Design review of an antibody Fv against replication factor A protein 3

The target is replication factor A protein 3 from Asteraceae, possibly a single domain of it: MDTQNPAVLVNGDLLRNYVGTRVRTVIQVVRPDAGGLTGRSTDEKQIVVKGTLPSPLTTFVEVIGVADTAQSIRAEIVTNFGDAFDTNNFNQLCQLANGDYRHLFI

The starting Fv is: VH: EVQLVQSGAEVKKPGSSVKVSCKASGGTLSKHFVSWVRQAPGQGLEWMGGIIASFGLINYAQKFQGRVTITADESTSTAYMELSSLRSEDTAVYYCARDSGKTTALEIWGQGTLVTVSS VL: NFMLTQPHSVSESPGKTVTISCTRSSGRLMSRLLYWYQQRPGSAPTTVIYRGDKRPSGVPDRFSGSIDSSSNSASLTISGLKTEDEADYYCQSFEIIVFAIVFGGGTKLTVL

Backbone model:
Amino acid sequence: MDTQNPAVLVNGDLLRNYVGTRVRTVIQVVRPDAGGLTGRSTDEKQIVVKGTLPSPLTTFVEVIGVADTAQSIRAEIVTNFGDAFDTNNFNQLCQLANGDYRHLFI
Amino acid sequence: EVQLVQSGAEVKKPGSSVKVSCKASGGTLSKHFVSWVRQAPGQGLEWMGGIIASFGLINYAQKFQGRVTITADESTSTAYMELSSLRSEDTAVYYCARDSGKTTALEIWGQGTLVTVSS
Amino acid sequence: NFMLTQPHSVSESPGKTVTISCTRSSGRLMSRLLYWYQQRPGSAPTTVIYRGDKRPSGVPDRFSGSIDSSSNSASLTISGLKTEDEADYYCQSFEIIVFAIVFGGGTKLTVL
Repeated sequence: MDTQNPAVLVNGDLLRNYVGTRVRTVIQVVRPDAGGLTGRSTDEKQIVVKGTLPSPLTTFVEVIGVADTAQSIRAEIVTNFGDAFDTNNFNQLCQLANGDYRHLFI
Repeated sequence: EVQLVQSGAEVKKPGSSVKVSCKASGGTLSKHFVSWVRQAPGQGLEWMGGIIASFGLINYAQKFQGRVTITADESTSTAYMELSSLRSEDTAVYYCARDSGKTTALEIWGQGTLVTVSS
Repeated sequence: NFMLTQPHSVSESPGKTVTISCTRSSGRLMSRLLYWYQQRPGSAPTTVIYRGDKRPSGVPDRFSGSIDSSSNSASLTISGLKTEDEADYYCQSFEIIVFAIVFGGGTKLTVL
């Protein structure tokens, strides 16, 4: 995996703007499935994540990968992030990263 | 050239509070991530929390949640860190630090403020 | 959420090369989120490496940084050691999804 290339910080609403681009997001796991998982973004959109998962899964995972569609990510790395996560704070960070404060994230 | 100038050293009793200031000269703080980092004698750097004042983002390290309050006054380009319920182990040098405007690196550091907590 | 582990101390002779490691405990270490600081006694830290391998203006080219993905670690390498390099060195990264800073424990470099 290329550790030099930035991954854009996104939630579900922003994902559509980055199809074909490497993204970083947080997904609440709804169910694992063959080849990945189905989950919920921090702003409550359904997202399909395709790729290798950690075992066992925690409720929240960080996903780094390429956005396939506005509702799916082809994961490069999925990392457990525990069973509690401040989703409102993360949505705030996504606005920060995609607005006037982008310089803090690149 | 931006400089961060901090308030002077303080001697405090256990159970009291301290409020350290950090004033920017030659620049601003409001659109930057301003962090507070402390260092006890002979110990490493410890992040306490940070603020992006113009956005209203304030994050605290879990160890300090409930005891630390970080604020900023945009009109004076000054950030503040207040630590309450002081203990002897809070004796440390307290730094403010700001990003350069290009990365998240803490590239601009204040001179440090020694806070001594003793009876 | 994650820890950065550094050796407590390293030592080496003037003119030689030293490497200081920094290992991330969980999640991937990303070079663009990795920084190295030098701190001399009584002074604030100063940046010697940013974004994994880049030097700020004024930092000698004998300071270099690298990332090893297989060990999930970063390294600060100082070649041609000088006595003035004797200092504490800290790696630092971000837990970007909560916008929190994580410092390594620090490494005391002694130049003998």

The site spans a helical region of the target, a neighboring group of strands and both ends of its chain. Heavy CDR-H2 lies against target L96, Y101 and L104, and CDR-H3 also meets L104. Light CDR-L3 sets a run of hydrophobic residues, light I96 to light F99, against target R24, V26, F81, F85, F90, L93 and F105. Light CDR-L1 follows the target's N-terminal loop, while CDR-L2 reaches the last residue, I106.

Binder residues are always marked heavy or light, and unmarked residues belong to the target. Numbering runs sequentially along each chain and follows no antibody scheme. All structures and outcomes here come from computed predictions of the interface, with no affinity measured.

The first candidate carries light M30E in CDR-L1 and is predicted to bind better than the start. The methionine rests against M1 and T3, whereas the glutamate forms a salt bridge with R24. Pairing with this basic strand residue plausibly outweighs the lost packing, including that of light R28 on M1. This becomes the best design so far, the base for each new candidate until another displaces it.

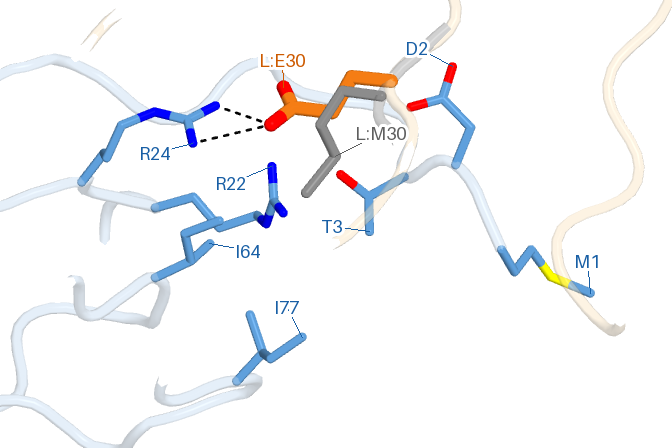
Light M30E is shown near M1, T3, R22 and R24, with the old side chain gray, the new one orange and target residues blue. Here and below, any dashes link polar atoms that lie close in one sampled model; a bond that most other predictions lack is treated as absent in the text.

Combining light R28I in CDR-L1 with light I97V in CDR-L3 leaves the prediction about level. Light position 28 gives up both a salt bridge to E76 and a like-charge approach to R22, which may cancel, and touches I77 instead. Light V97 keeps all of the isoleucine's partners. Neither mutation is kept.

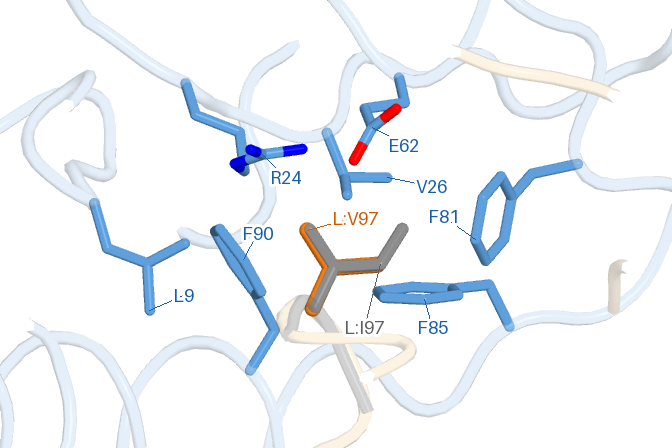
Light I97V is shown among R24, V26, E62, F81, F85 and F90.

Heavy G101H in CDR-H3 with light F99W in CDR-L3 is strongly disfavored by the calculation. The tryptophan adds L96 and Y101 to the phenylalanine's contacts with L93, L104 and F105, and the histidine engages D100 and Y101. However, the Fv shifts on the target, and heavy K31 and heavy S54 lose their hold on Y101. The added bulk may not fit the original arrangement, though either mutation could be responsible.

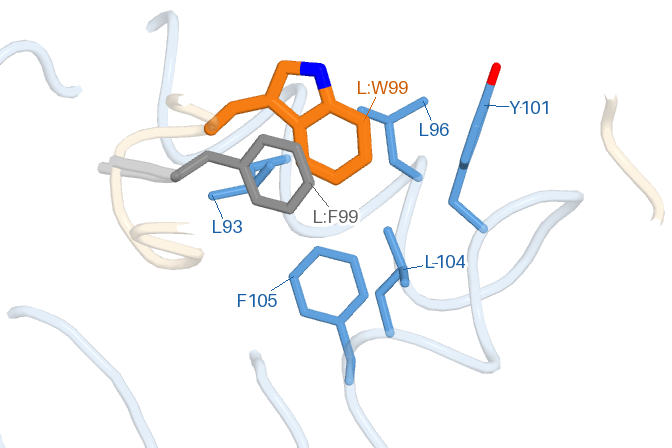
Light F99W is shown with L93, L96, Y101, L104 and F105.

Light D53N in CDR-L2 makes no appreciable difference to predicted binding and is set aside. Neither side chain makes a lasting contact with the target in this design, so removing the charge probably has little to act on.

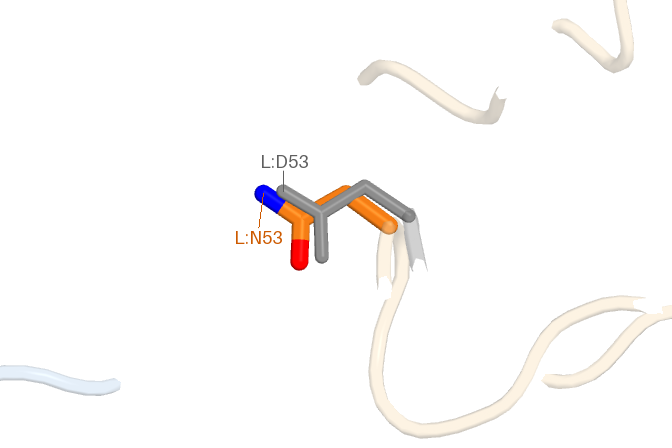
Light D53N is shown with no target residue near enough to draw.

Heavy F55P in CDR-H2 together with light R32V in CDR-L1 gives a predicted gain. The proline keeps L96 but releases Y101, and the valine lies against Q4 where the arginine meets P6. Nearby, heavy K31 gains a salt bridge to D100, and the hydrogen bond from heavy S54 to Y101 now uses the backbone. The benefit may come from this resettling, but it cannot be assigned to one mutation. Both join light M30E in the best design so far.

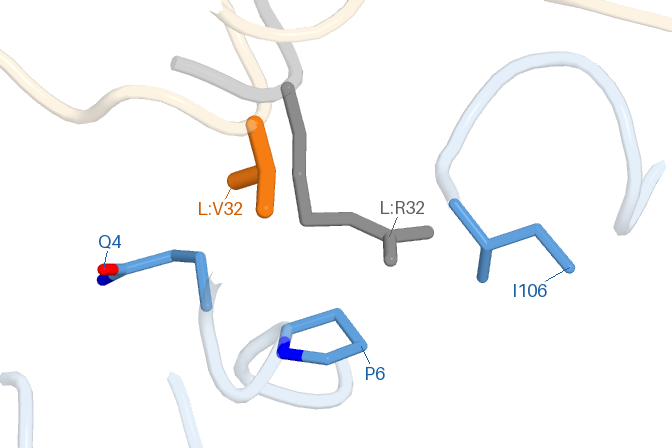
Light R32V is shown beside Q4, P6 and I106.

With light V98P in CDR-L3, the candidate is predicted to bind far worse. The valine covers F81 and F85, while the proline leaves both and only grazes N89. Proline also restricts the backbone and removes its amide hydrogen, so it may distort the loop. The loss of the salt bridge between heavy K31 and D100 suggests that the disturbance spreads.

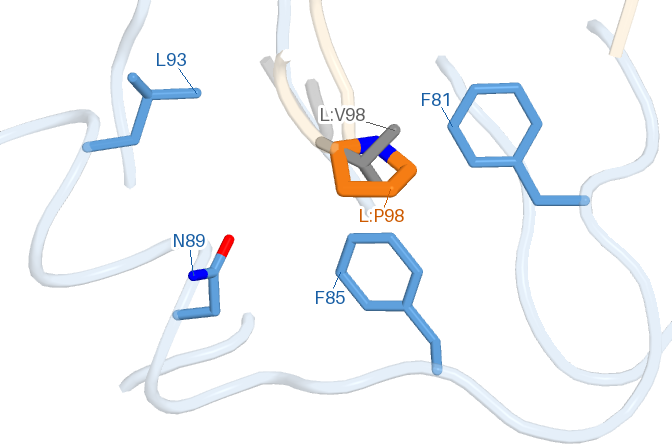
Light V98P is shown with F81, F85, N89 and L93.

Light R28I, now tried alone, is neutral in the calculation and is not retained. The isoleucine keeps I77, adds M1 and removes the positive charge near R22. That apparent repulsion therefore seems to cost little.

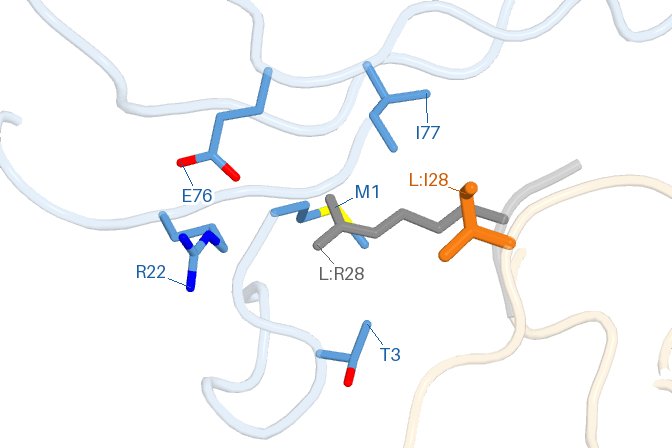
Light R28I is shown near M1, R22, E76 and I77.

Heavy S54W and heavy P55W, neighbors in CDR-H2, bring a predicted loss. Heavy W55 reaches Q95 as well as L96, but heavy W54 only brushes Y101 and lacks the serine's backbone hydrogen bond. Heavy K31 also loses D100 and H103. Two adjacent indole rings may be too much for the heavy loops to sit properly against this surface.

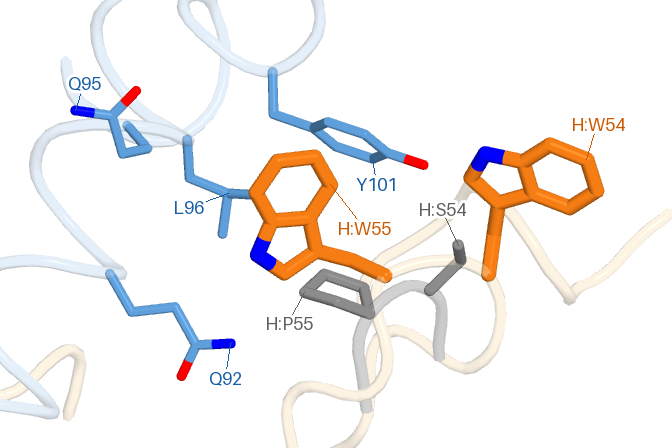
Heavy S54W and heavy P55W are shown with Q92, Q95, L96 and Y101.

The pairing of heavy P55L with light G27H in CDR-L1 is disfavored by the calculation. The leucine adds Y101 to the L96 contact. The histidine lies against T79 and F81 and bonds to the N80 backbone, where the glycine scarcely reaches T79. Heavy L57, however, comes away from Q92 and L93. That may offset the local gains, but the contacts give no clear explanation.

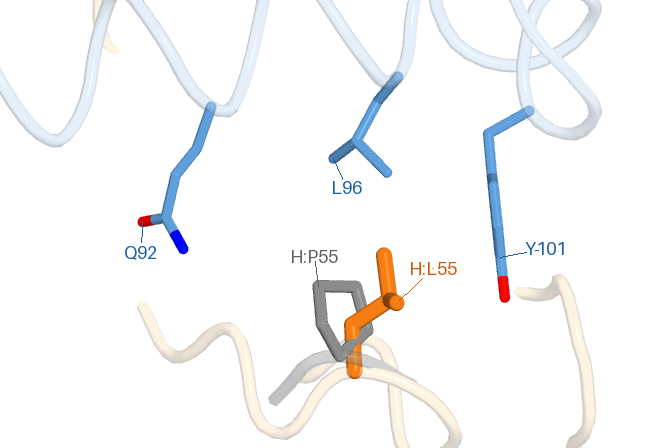
Heavy P55L is shown beside Q92, L96 and Y101.

Heavy L57Y in CDR-H2 is predicted to bind about as well as the best design so far. The tyrosine retains Q92 and L93, extends to L96 and hydrogen-bonds to N89. There seems to be room for a ring along this helix, but the added contacts bring no predicted advantage, and the leucine stays.

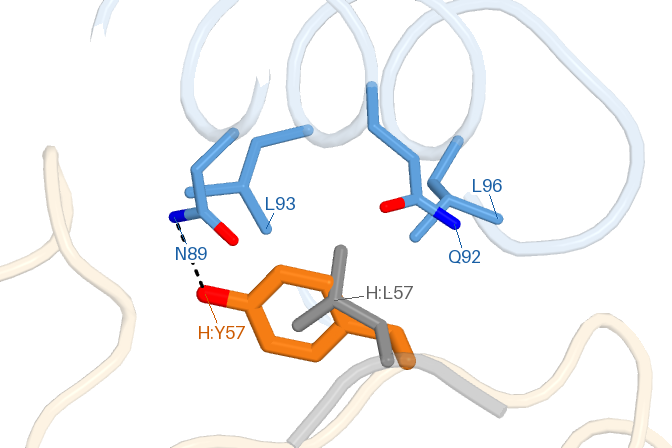
Heavy L57Y is shown against N89, Q92, L93 and L96.

Light E95D with light I96V shortens two adjacent CDR-L3 side chains and produces a large predicted loss. The aspartate escapes the like charge of E62 but nearly loses F81. The valine still meets R24 and F105 and adds L9, while light V98 loses F85. Side-chain reach toward the aromatic patch may matter more than relief of the repulsion, although the two mutations are not tested separately.

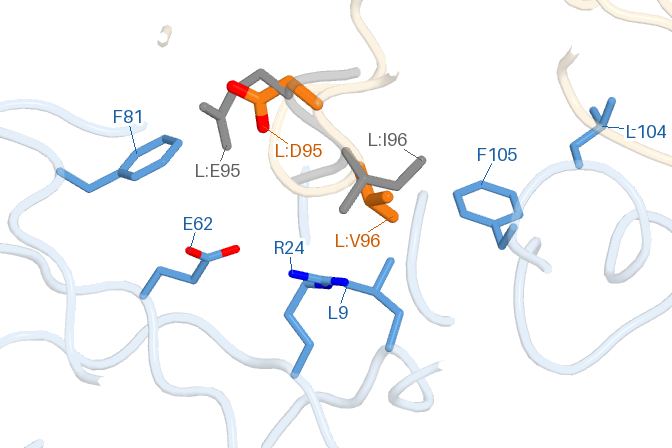
Light E95D and light I96V are shown with L9, R24, E62, F81 and F105.

For heavy K31Y in CDR-H1 plus heavy T104M in CDR-H3, the prediction is essentially unchanged. The tyrosine stays against D100 and Y101 but cannot form the lysine's salt bridge. The methionine adds F105 and a backbone hydrogen bond with L104, while heavy F33 and heavy I52 lose L104. This looks like an even exchange, and neither is adopted.

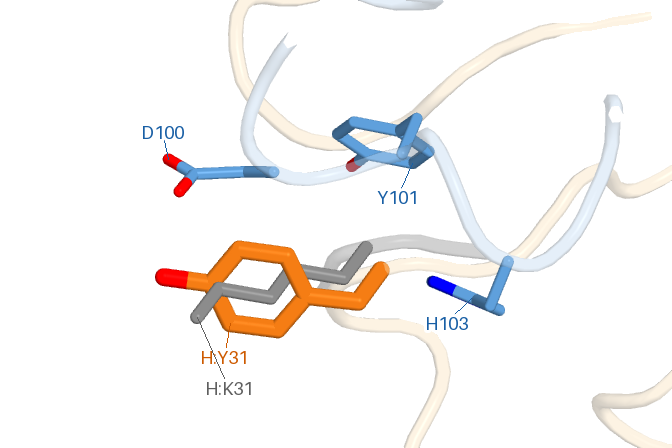
Heavy K31Y is shown near D100, Y101 and H103.

Heavy S54M in CDR-H2 and heavy T103Y in CDR-H3 yield neither a predicted gain nor a loss, and are left out. The bond from heavy position 54 to Y101 survives, as a backbone interaction can when the side chain changes. Heavy T103 only skims H103, and the tyrosine finds no stable partner.

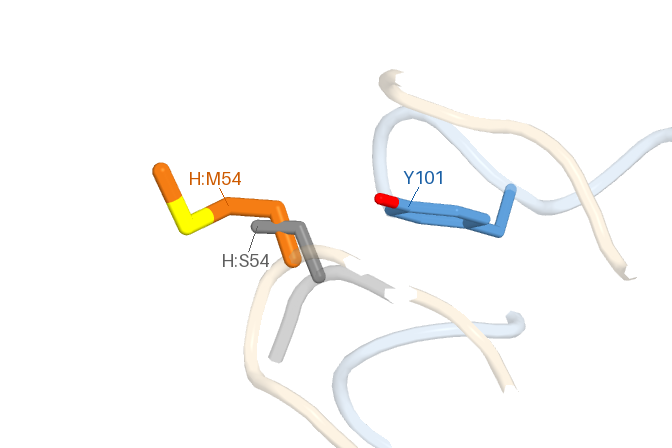
Heavy S54M is shown next to Y101.

The calculation is indifferent to heavy H32V in CDR-H1 combined with light R28Y. Heavy position 32 is only marginally in contact with either side chain. Light Y28 rests on M1 and I77, much as isoleucine does there, which again suggests a tolerant position. The best design so far stands.

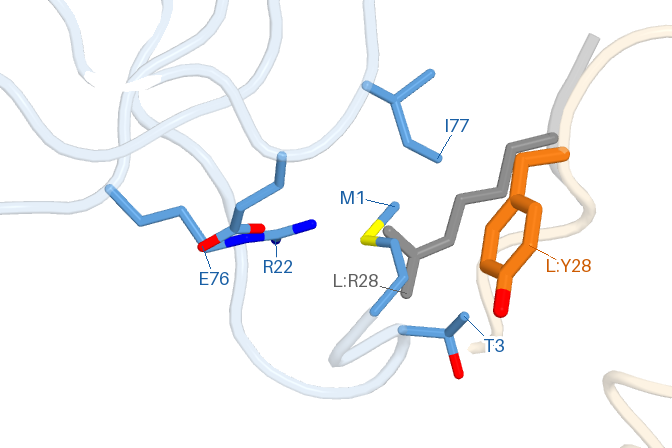
Light R28Y is shown with M1, R22, E76 and I77.

Heavy S54D with heavy P55S comes out about even in predicted binding and is not carried forward. The aspartate loses the backbone hydrogen bond to Y101, but the serine gains one to Q92 and touches both L96 and Y101. These changes may balance, and the proline ring does not appear essential.

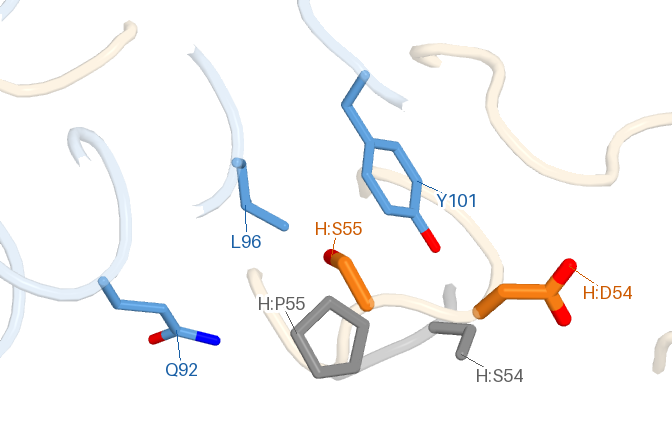
Heavy S54D and heavy P55S are shown beside Q92, L96 and Y101.

A candidate with light R51A in CDR-L2 and light I97L in CDR-L3 is predicted to bind worse. Light position 51 merely trades a glancing contact with I106 for one with Q4. The leucine keeps the isoleucine's partners, yet light I96 loses F105 and light V98 loses F81. Its different branching may displace those neighbors, though removal of the arginine could also contribute.

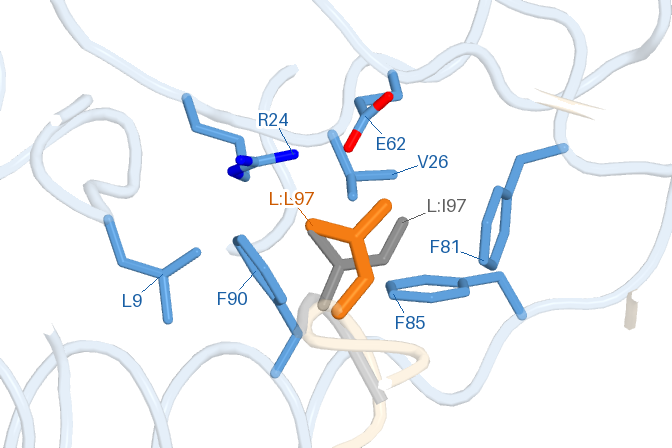
Light I97L is shown among R24, V26, E62, F81, F85 and F90.

Heavy P55V with light V32Y is favored by the calculation. Heavy V55 contacts Y101 as well as L96. Where light V32 meets only Q4, the tyrosine lies against Q4, P6 and I106, hydrogen-bonds to R24 and the A7 backbone, and pairs its own backbone with that of T3. Light E30 also gains a salt bridge to R22. A ring with a polar tip seems well suited to bridging the target's two ends, although its share of the gain is not isolated. Both mutations enter the best design so far.

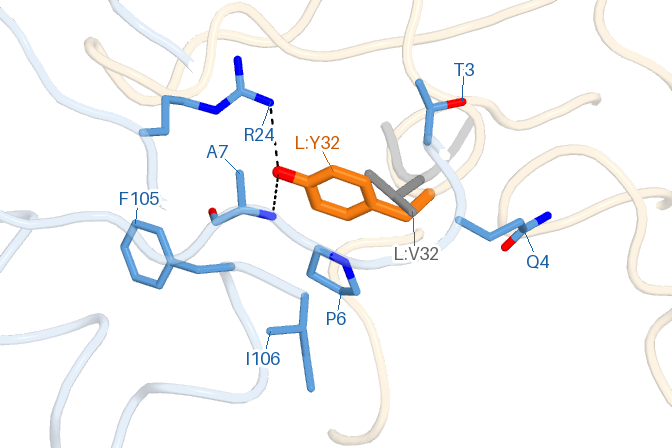
Light V32Y is shown with T3, Q4, P6, A7, R24 and I106.

Heavy G101L in CDR-H3 with light G52L in CDR-L2 results in a large predicted loss. Heavy L101 presses on H103, which the glycine hardly reaches, while light L52 gives up a faint contact with Q4 and finds no other. In CDR-L1, the salt bridges to E76 and R22 disappear and light Y32 leaves P6. One or both glycines may provide space or backbone freedom that leucine cannot.

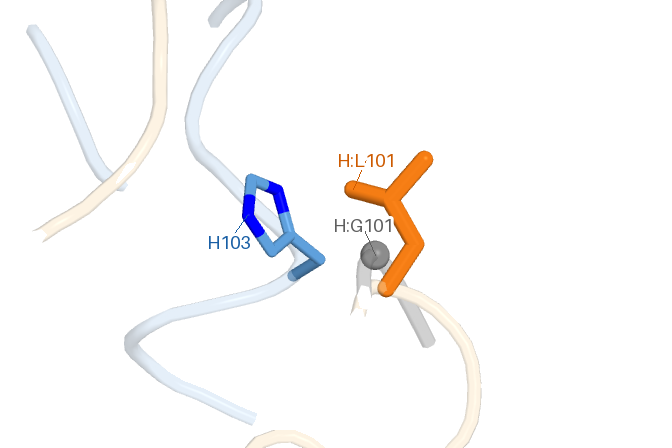
Heavy G101L is shown beside H103.

The best design overall carries heavy F55V, light M30E and light R32Y, and is predicted to bind far better than the start, with a confidently modelled interface. Its sequence is: VH: EVQLVQSGAEVKKPGSSVKVSCKASGGTLSKHFVSWVRQAPGQGLEWMGGIIASVGLINYAQKFQGRVTITADESTSTAYMELSSLRSEDTAVYYCARDSGKTTALEIWGQGTLVTVSS VL: NFMLTQPHSVSESPGKTVTISCTRSSGRLESYLLYWYQQRPGSAPTTVIYRGDKRPSGVPDRFSGSIDSSSNSASLTISGLKTEDEADYYCQSFEIIVFAIVFGGGTKLTVL

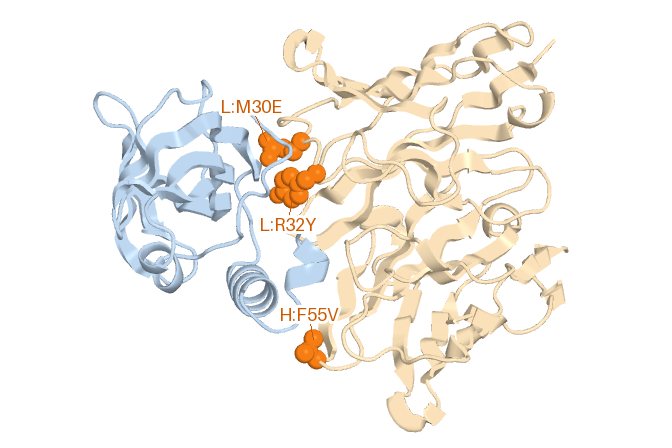
The whole final complex is shown with the target pale blue, the binder pale orange and the side chains that differ from the start as orange spheres.

Against this target, the predictions favor a closely fitted hydrophobic CDR-L3. Light I96 lies on R24 and F105, light I97 among V26, F81, F85 and F90, light V98 on F81 and F85, and light F99 on L93, L104 and F105. Light E95 is worth keeping for its reach to F81 despite the nearby E62. In CDR-L1 they favor an acidic residue at light 30, facing R22 and R24, the only gain traced to a single mutation. They probably also favor tyrosine at light 32, between the target's termini.

On the helical side, the favored designs have a compact residue such as valine or proline at heavy 55 against L96, with heavy K31, heavy I52, heavy S54, heavy D99 and heavy T104 covering the stretch from D100 to F105. Light 28, light 53 and heavy 57 accept the substitutions tried without predicted benefit. The predictions argue directly against proline at light 98. On the evidence of paired mutations only, they also argue against shortening light 95 and light 96 together, leucine at light 97, tryptophan at light 99, large side chains at heavy 55, and bulky replacements for the glycines at heavy 101, light 27 and light 52. Added contacts at one position tend to bring no predicted gain when they cost established contacts elsewhere.